The target is a DUF4160 domain-containing protein from Gammaproteobacteria.

Target sequence: MSFKGTKWFYEDSPEQFESLDELTEHLHSLLSSQTLVSDDIDPDGPVLTEIKQLVKRVDGLKIEIYSNEHPPPHFHVITSDSKASFRLDNCELIEGSLTSKQKRKVEYWFNEMNAKKALISVWNNTRPANCTVGQYYEIGNE

Starting design, a helical minibinder of 86 residues: SLRRAVRRYFFNVMQDLFNKAAAMSDAEIKRKIKNIDAVLEEMVKKHPDFKKFPKKVQKKLRKKLKVEMKKLLQAVRRMKAEEAAQ

Predicted starting complex, target first:
Amino acid sequence: MSFKGTKWFYEDSPEQFESLDELTEHLHSLLSSQTLVSDDIDPDGPVLTEIKQLVKRVDGLKIEIYSNEHPPPHFHVITSDSKASFRLDNCELIEGSLTSKQKRKVEYWFNEMNAKKALISVWNNTRPANCTVGQYYEIGNE
Amino acid sequence: SLRRAVRRYFFNVMQDLFNKAAAMSDAEIKRKIKNIDAVLEEMVKKHPDFKKFPKKVQKKLRKKLKVEMKKLLQAVRRMKAEEAAQ
């Protein structure tokens, strides 16, 4: 019996996660949750709001970081239906697509829940010793 | 940020309650559900950062915790019943 199996798992903070598997499970929980990101008028930024409508479960979700890719640093969000690539520094979509609602949840997850910190850690830990792309260090936003 | 801190607090309480309830008998969980106000006060006492939030936030958070803690305890009862049926 595990808390990860509950509907409340998306409430966990992902910033201390150490693996892409943990990050994938967490994002999956958020994408499948009965919530919606509103990106309007709250002075504290976007708001995650519970809704009554059922949300279709995302199939085959995987987050990948490839050790051999050229700059800029980025991560991939892959589903059975789609693939999207995002910049690691700001979560800007570089290639591919997700639904508008899914993209907003990925951005909320990255920025507001600070999954960025864990993704940078995984990026830094997946670089081979002979990699031409250096270590990524977050600077300036704190 | 205040919003991030409130979410972190909420989640820590929910996770702690889940771990405790997983170790309880079904009869104990039923008693906790009937006495949910006492459970809430116990959890707030165990998680003292609650008092650092503005009073308006404390009031809203108490209401949310009470509702969600009851749902969580009911979910644990279901999970135990499913495990016992296998």
């Amino acid at each position: 019996m595990s808390f990860k199996g509950t509907k409340w798992f998306y409430e966990d903070s992902p910033e201390q996660f150490e693996s892409l598997d943990e990050l994938t499970e967490h994002l999956h929980s958020l994408l499948s949750s009965q919530t919606l990101v509103s990106d309007d008028i709250d002075p504290d930024g976007p708001v995650l709001t519970e809704i009554k409508q059922l949300v279709k479960r995302v199939d085959g979700l995987k987050i990948e970081i490839y050790s051999n890719e050229h700059p800029p640093p980025h991560f991939h969000v892959i589903t059975s239906d789609s693939k999207a690539s995002f910049r690691l520094d700001n979560c800007e979509l570089i290639e591919g697509s997700l639904t508008s609602k899914q993209k907003r949840k990925v951005e909320y997850w990255f920025n507001e829940m600070n999954a960025k910190k864990a993704l940078i850690s995984v990026w830094n830990n997946t670089r081979p010793a002979n990699c031409t792309v250096g270590q990524y260090y977050e600077i300036g936003n704190e | 940020s205040l919003r991030r801190a409130v979410r972190r607090y909420f989640f820590n309480v929910m996770q702690d309650l889940f771990n405790k309830a997983a170790a309880m008998s079904d009869a104990e969980i039923k008693r906790k559900i009937k006495n949910i106000d006492a459970v809430l006060e116990e959890m707030v006492k165990k998680h003292p950062d609650f008092k650092k939030f503005p009073k308006k936030v404390q009031k809203k958070l108490r209401k949310k915790l009470k509702v969600e803690m009851k749902k969580l305890l009911q979910a644990v009862r279901r999970m135990k019943a499913e495990e016992a049926a296998q």

The site takes in the target's N-terminal stretch, with hydrophobic Met1, Phe3 and Trp8, basic Lys7, and acidic Glu11 and Asp12, plus segments around Glu50 and Glu112. The binder faces it with helices 1 and 5. Every structure here is a computed model, and every outcome is a prediction rather than a measurement. Each variant is made from and compared with the parent, the best design so far.

Binder Ala38, in helix 3, has no stable contact with the target. Does A38K weaken the interaction?

Result: No, predicted binding is essentially unaffected, and the parent stays. The lysine finds no target partner either.

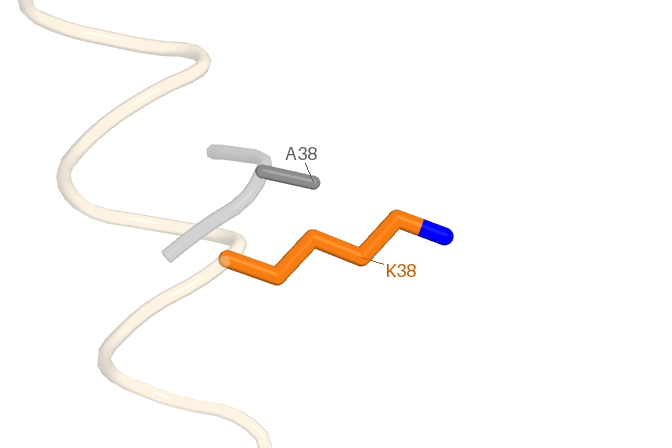
A38K, with no target residue close enough to draw; close-ups show old side chains in gray, new ones in orange and target residues in blue. These views use one predicted model apiece and draw its polar contacts as dashes; the text goes by what most predictions agree on, which may be fewer bonds.

In helix 1, binder Phe10 rests against target Trp8 and Glu11, while Phe18 covers target Met1, Ser2, Phe3 and Thr6. What would you anticipate from F10Y with F18K?

Result: A large predicted decline, with no reliable placement of the binder. Putting a charge into a hydrophobic contact is a plausible cause, but the tyrosine's hydroxyl could also contribute.

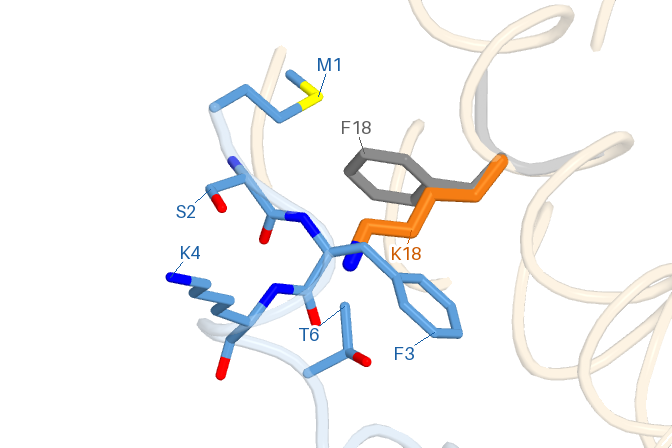
F18K, laid onto the parent's pose, with target Met1, Ser2, Phe3, Lys4 and Thr6.

Also in helix 1, binder Arg4 hydrogen-bonds to the backbone of target Asn111 and Glu112, and Ala22 grazes target Met1. Is binding better after R4E and A22L, or not?

Result: Not better; the prediction is about the same, and the parent stays. The binder shifts, and neither new side chain holds a contact, suggesting that Arg4's hydrogen bonds are dispensable here.

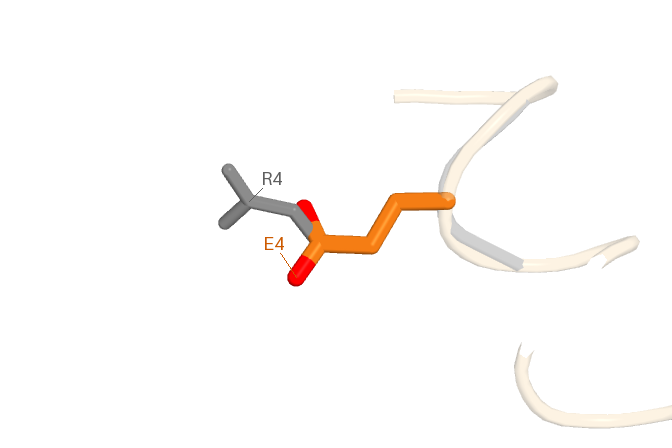
R4E, with the parent laid onto the new pose and no target residue close enough to draw.

Binder Lys71, in helix 5, lies against target Trp8 and near target Lys7. Would the binder bind better or worse after K71E?

Result: Better, in the model, and this variant becomes the parent. Glu71 keeps the Trp8 contact and forms a salt bridge with Lys7. Turning repulsion into attraction likely explains the gain.

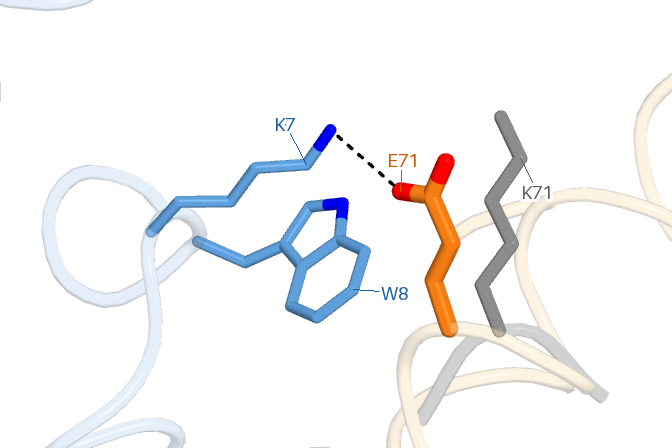
K71E with target Lys7 and Trp8.

Binder Ala5, in helix 1, makes no lasting target contact. Does A5K weaken the interaction?

Result: Yes, the modelled interaction weakens. Lys5 has no partner either, but binder Arg7 loses its salt bridge to target Glu11, while binder Arg3 and Arg4 gain contacts. Another positive charge among these arginines may rearrange them unfavorably.

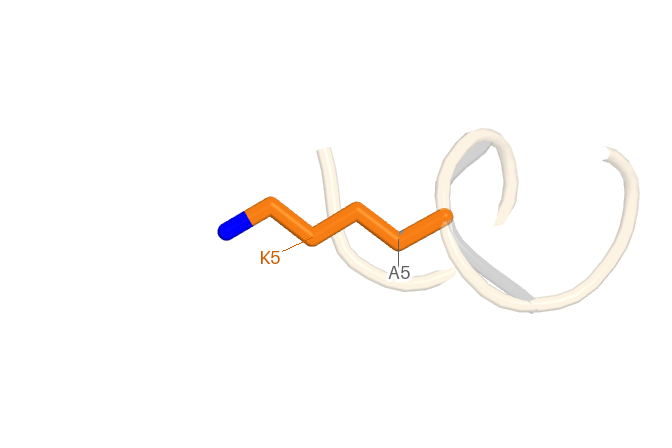
A5K, with the parent laid onto the new pose and no target residue within drawing range.

Binder Met69, in helix 5, also lacks a regular target partner. If you tried M69I, what would you anticipate?

Result: A decline in predicted binding. Ile69 likewise stays off the target, so the contacts do not explain it.

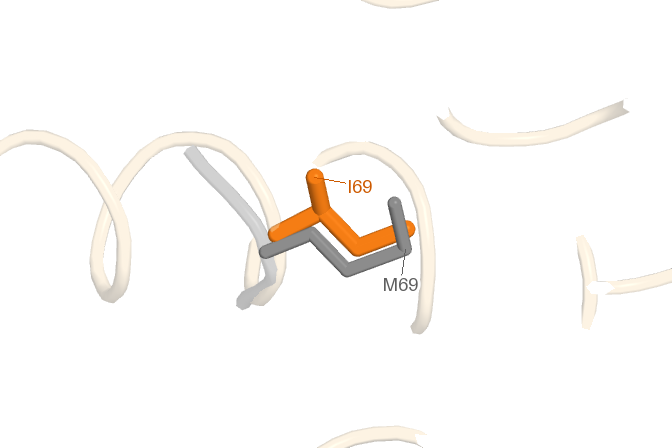
M69I, with the parent overlaid on the new pose and no target residue near enough to show.

In this parent, binder Phe11 in helix 1 nestles against target Phe3, Trp8 and Glu11. Is binding better after F11D, or not?

Result: Not; it is predicted to be far worse, and the model finds no dependable arrangement. Aspartate probably fails twice, removing aromatic packing and bringing a negative charge toward Glu11.

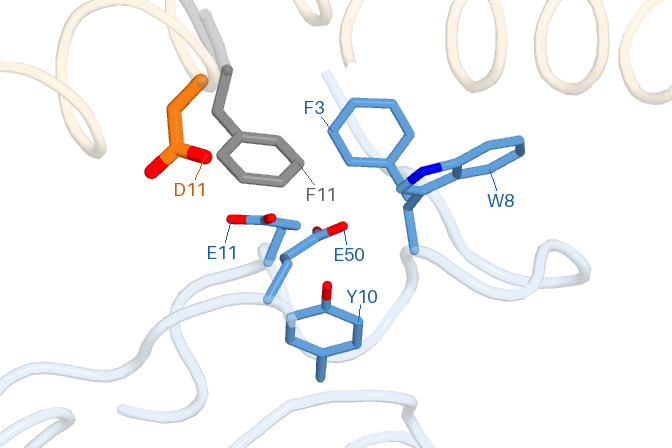
F11D with target Phe3, Trp8, Tyr10, Glu11 and Glu50.

Neither Lys59 nor Ala75, both in binder helix 5, consistently touches the target in this parent. Would binding be better or worse after K59E and A75E?

Result: Better, by prediction, and both mutations carry forward. Glu75 lies against target Trp8, while Glu59 makes no stable contact. The longer side chain at 75 may help cover the ring, though the reduced positive charge could also matter, and neither mutation can take sole credit.

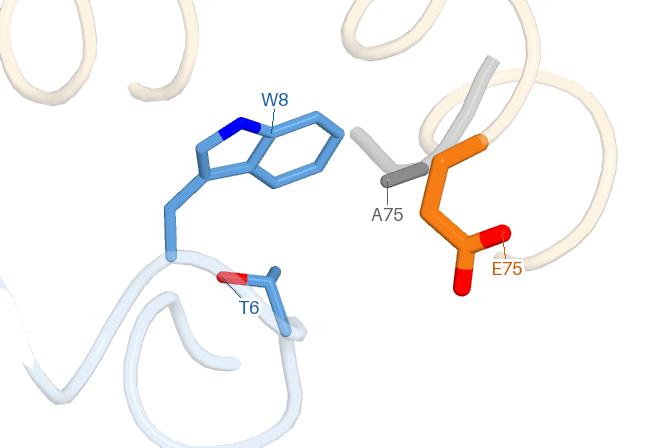
A75E with target Thr6 and Trp8.

Binder Arg3, in helix 1, forms a salt bridge with target Asp42. Binder Glu83, in helix 5, touches target Met1 and hydrogen-bonds to its backbone. Do R3Q and E83V weaken the interaction?

Result: Yes, the computed interaction is weaker. Gln3 meets target Val47, and Val83 loses hold of Met1. Either lost polar interaction could be responsible.

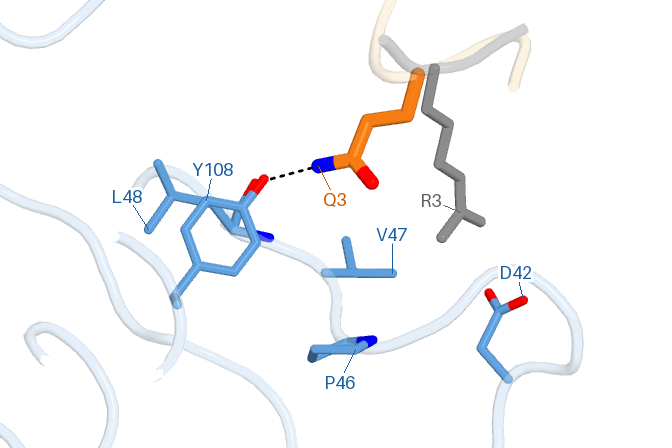
R3Q with target Asp42, Pro46, Val47, Leu48 and Tyr108.

Along binder helix 5, Glu75 contacts target Trp8 and Met79 contacts target Met1. What would you anticipate from E75A with M79F?

Result: A steep predicted decline. Both replacements keep those partners, but binder Lys64 loses its salt bridge to target Glu50, and Met1 loses its contact with binder Lys80 and its hydrogen bond with binder Glu83. The rigid phenylalanine may disturb its neighbors, or alanine may cover Trp8 less well.

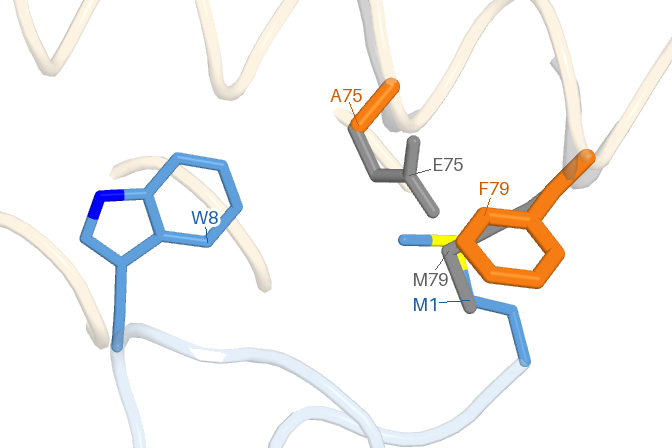
E75A and M79F with target Met1 and Trp8, the parent laid onto the new pose.

Binder Phe18 still spans target Met1, Ser2, Phe3 and Thr6. Is binding better after F18T, or not?

Result: Not; it is expected to be much worse. Thr18 reaches only Met1, and the binder shifts, trading contacts elsewhere. Threonine seems too small and polar to stand in for the ring.

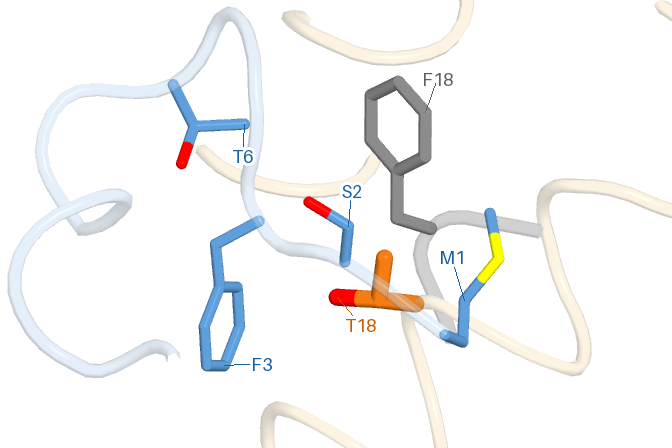
F18T with target Met1, Ser2, Phe3 and Thr6.

In helix 5, binder Glu68 hydrogen-bonds to target Trp8 but sits near the like-charged target Glu50. Binder Leu72 presses against the same tryptophan. Would binding be better or worse after E68M and L72F?

Result: Far worse, apparently, with no trustworthy predicted pose. Methionine removes the charge clash but presumably sacrifices the hydrogen bond, and phenylalanine may crowd Trp8. The two effects cannot be separated.

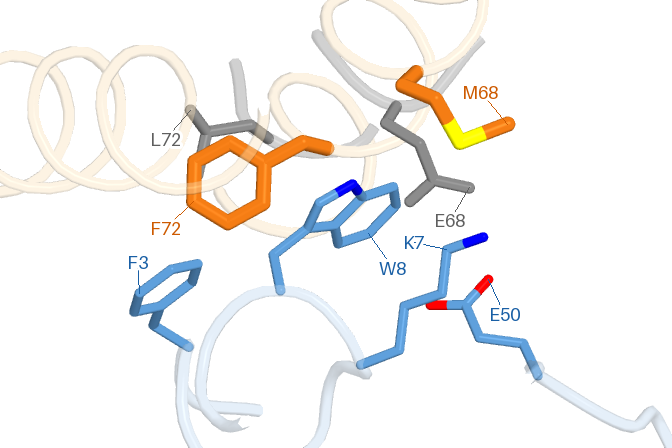
E68M and L72F with target Phe3, Lys7, Trp8 and Glu50.

Binder Gln15, in helix 1, only brushes target Phe3 in this parent. Does Q15L weaken the interaction?

Result: No, the predicted interaction tightens, and this becomes the parent. Leu15 settles against Phe3. A nonpolar side chain likely suits the ring well enough to outweigh a lost hydrogen bond between binder Arg7 and the backbone of target Glu11.

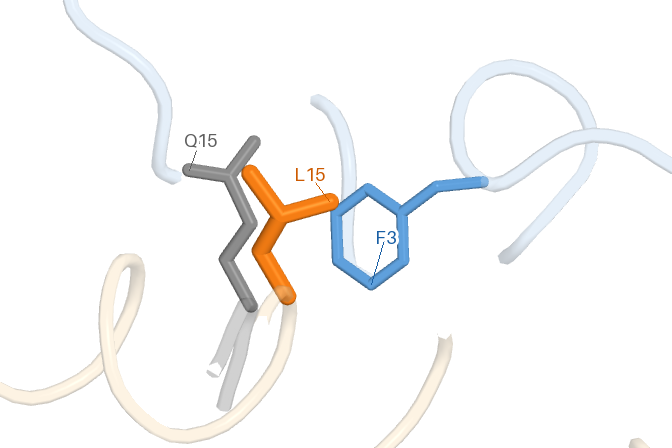
Q15L with target Phe3.

Binder Leu15 now rests on target Phe3. If you tried L15K, what would you anticipate?

Result: A decline in modelled binding. Lys15 still touches Phe3 and adds a salt bridge to target Asp12, and binder Arg3 and Arg4 gain contacts too. These probably fail to repay the cost of drawing a charge out of water beside the ring.

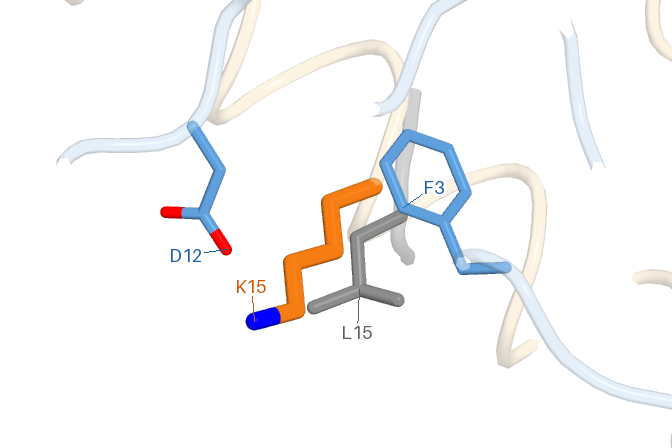
L15K with target Phe3 and Asp12.

Binder Lys64, in helix 5, forms a salt bridge with target Glu50. Is binding better after K64T, or not?

Result: Not; the prediction is worse. Thr64 has no lasting partner, and the binder moves, gaining contacts near target Asp42 while its Phe10 leaves target Trp8 and Glu11. The long lysine may help hold the binder in position.

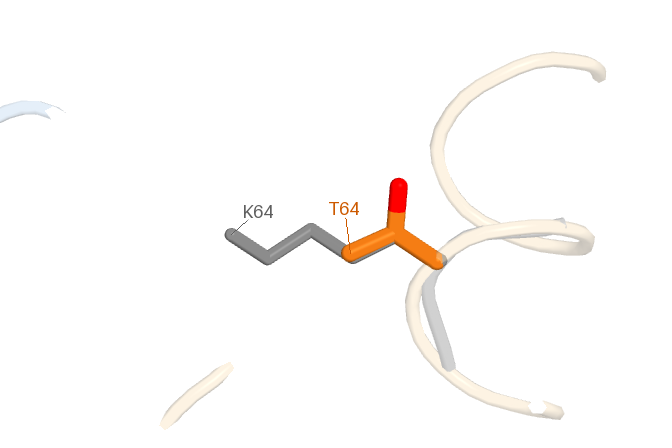
K64T, with the parent laid onto the new pose and no target residue close enough to draw.

Binder Glu83 holds target Met1 through packing and a backbone hydrogen bond. Would binding be better or worse after E83D?

Result: Neither; it is predicted to be similar, and the parent stays. The shorter Asp83 only skims Met1, so the hydrogen bond appears nonessential, at least when the charge is kept.

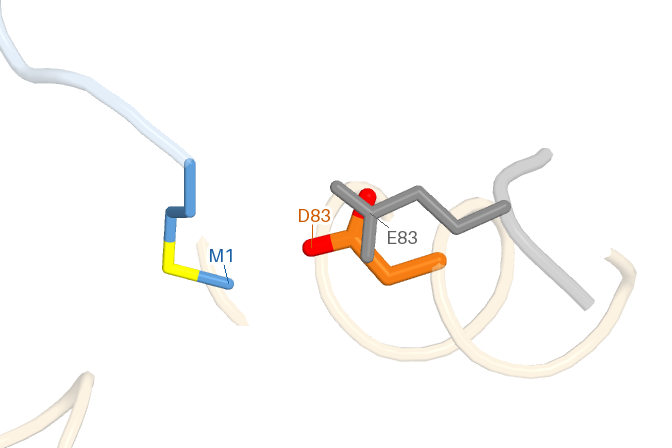
E83D with target Met1.

Binder Phe18 lies across target Met1, Ser2, Phe3 and Thr6. Does F18W weaken the interaction?

Result: Yes, predicted binding weakens. Trp18 keeps the same partners, but binder Lys80 and Glu83 no longer pack against Met1. The larger ring may push the target's N-terminus away from helix 5.

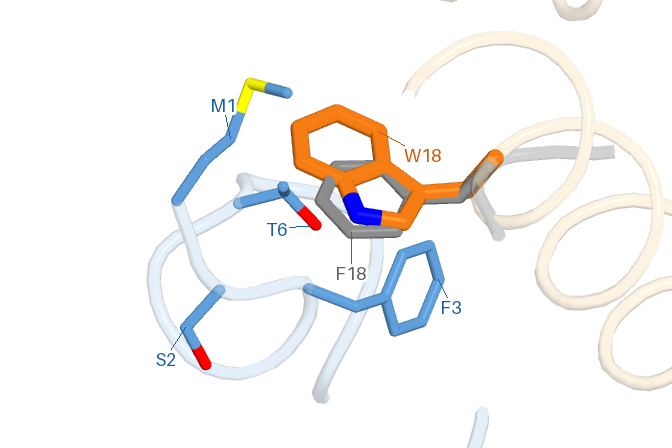
F18W with target Met1, Ser2, Phe3 and Thr6.

The best design carries Q15L, K59E, K71E and A75E. It is predicted to bind far better than the starting design, with a confidently modelled interface.

Final sequence: SLRRAVRRYFFNVMLDLFNKAAAMSDAEIKRKIKNIDAVLEEMVKKHPDFKKFPKKVQEKLRKKLKVEMKELLQEVRRMKAEEAAQ

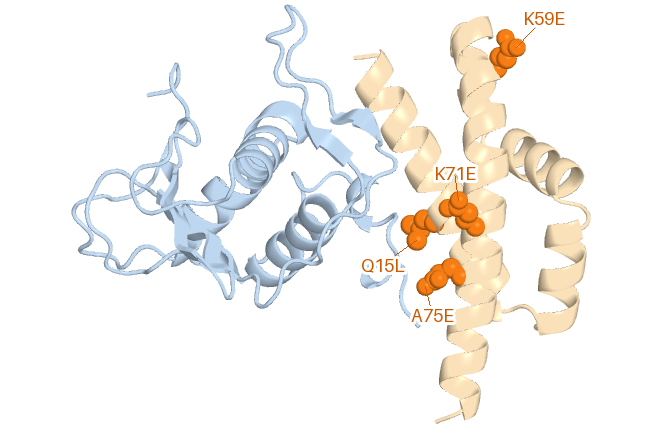
The final complex, with the target in pale blue, the binder in pale orange and side chains that differ from the start as orange spheres.

The predictions favor a hydrophobic face on binder helix 1, where Phe10, Phe11, Met14, Leu15 and Phe18 cover the patch around target Phe3 and Trp8. Leucine does better than glutamine or lysine at 15, and phenylalanine better than threonine or tryptophan at 18.

On helix 5, they favor surrounding target Trp8 with Glu68, Glu71, Leu72 and Glu75, with Met79 against target Met1, though several of these were changed only in pairs. Complementary charges complete the interface: binder Glu71 with target Lys7, binder Lys64 with target Glu50, and binder Arg7 with target Glu11. Either acidic residue serves at binder position 83.

The models disfavor charges on the hydrophobic face, a positive charge opposite target Lys7, and probably extra bulk around target Met1 and Trp8. Even binder positions without direct contacts, such as 5 and 69, need care, since changing them can lower predicted binding.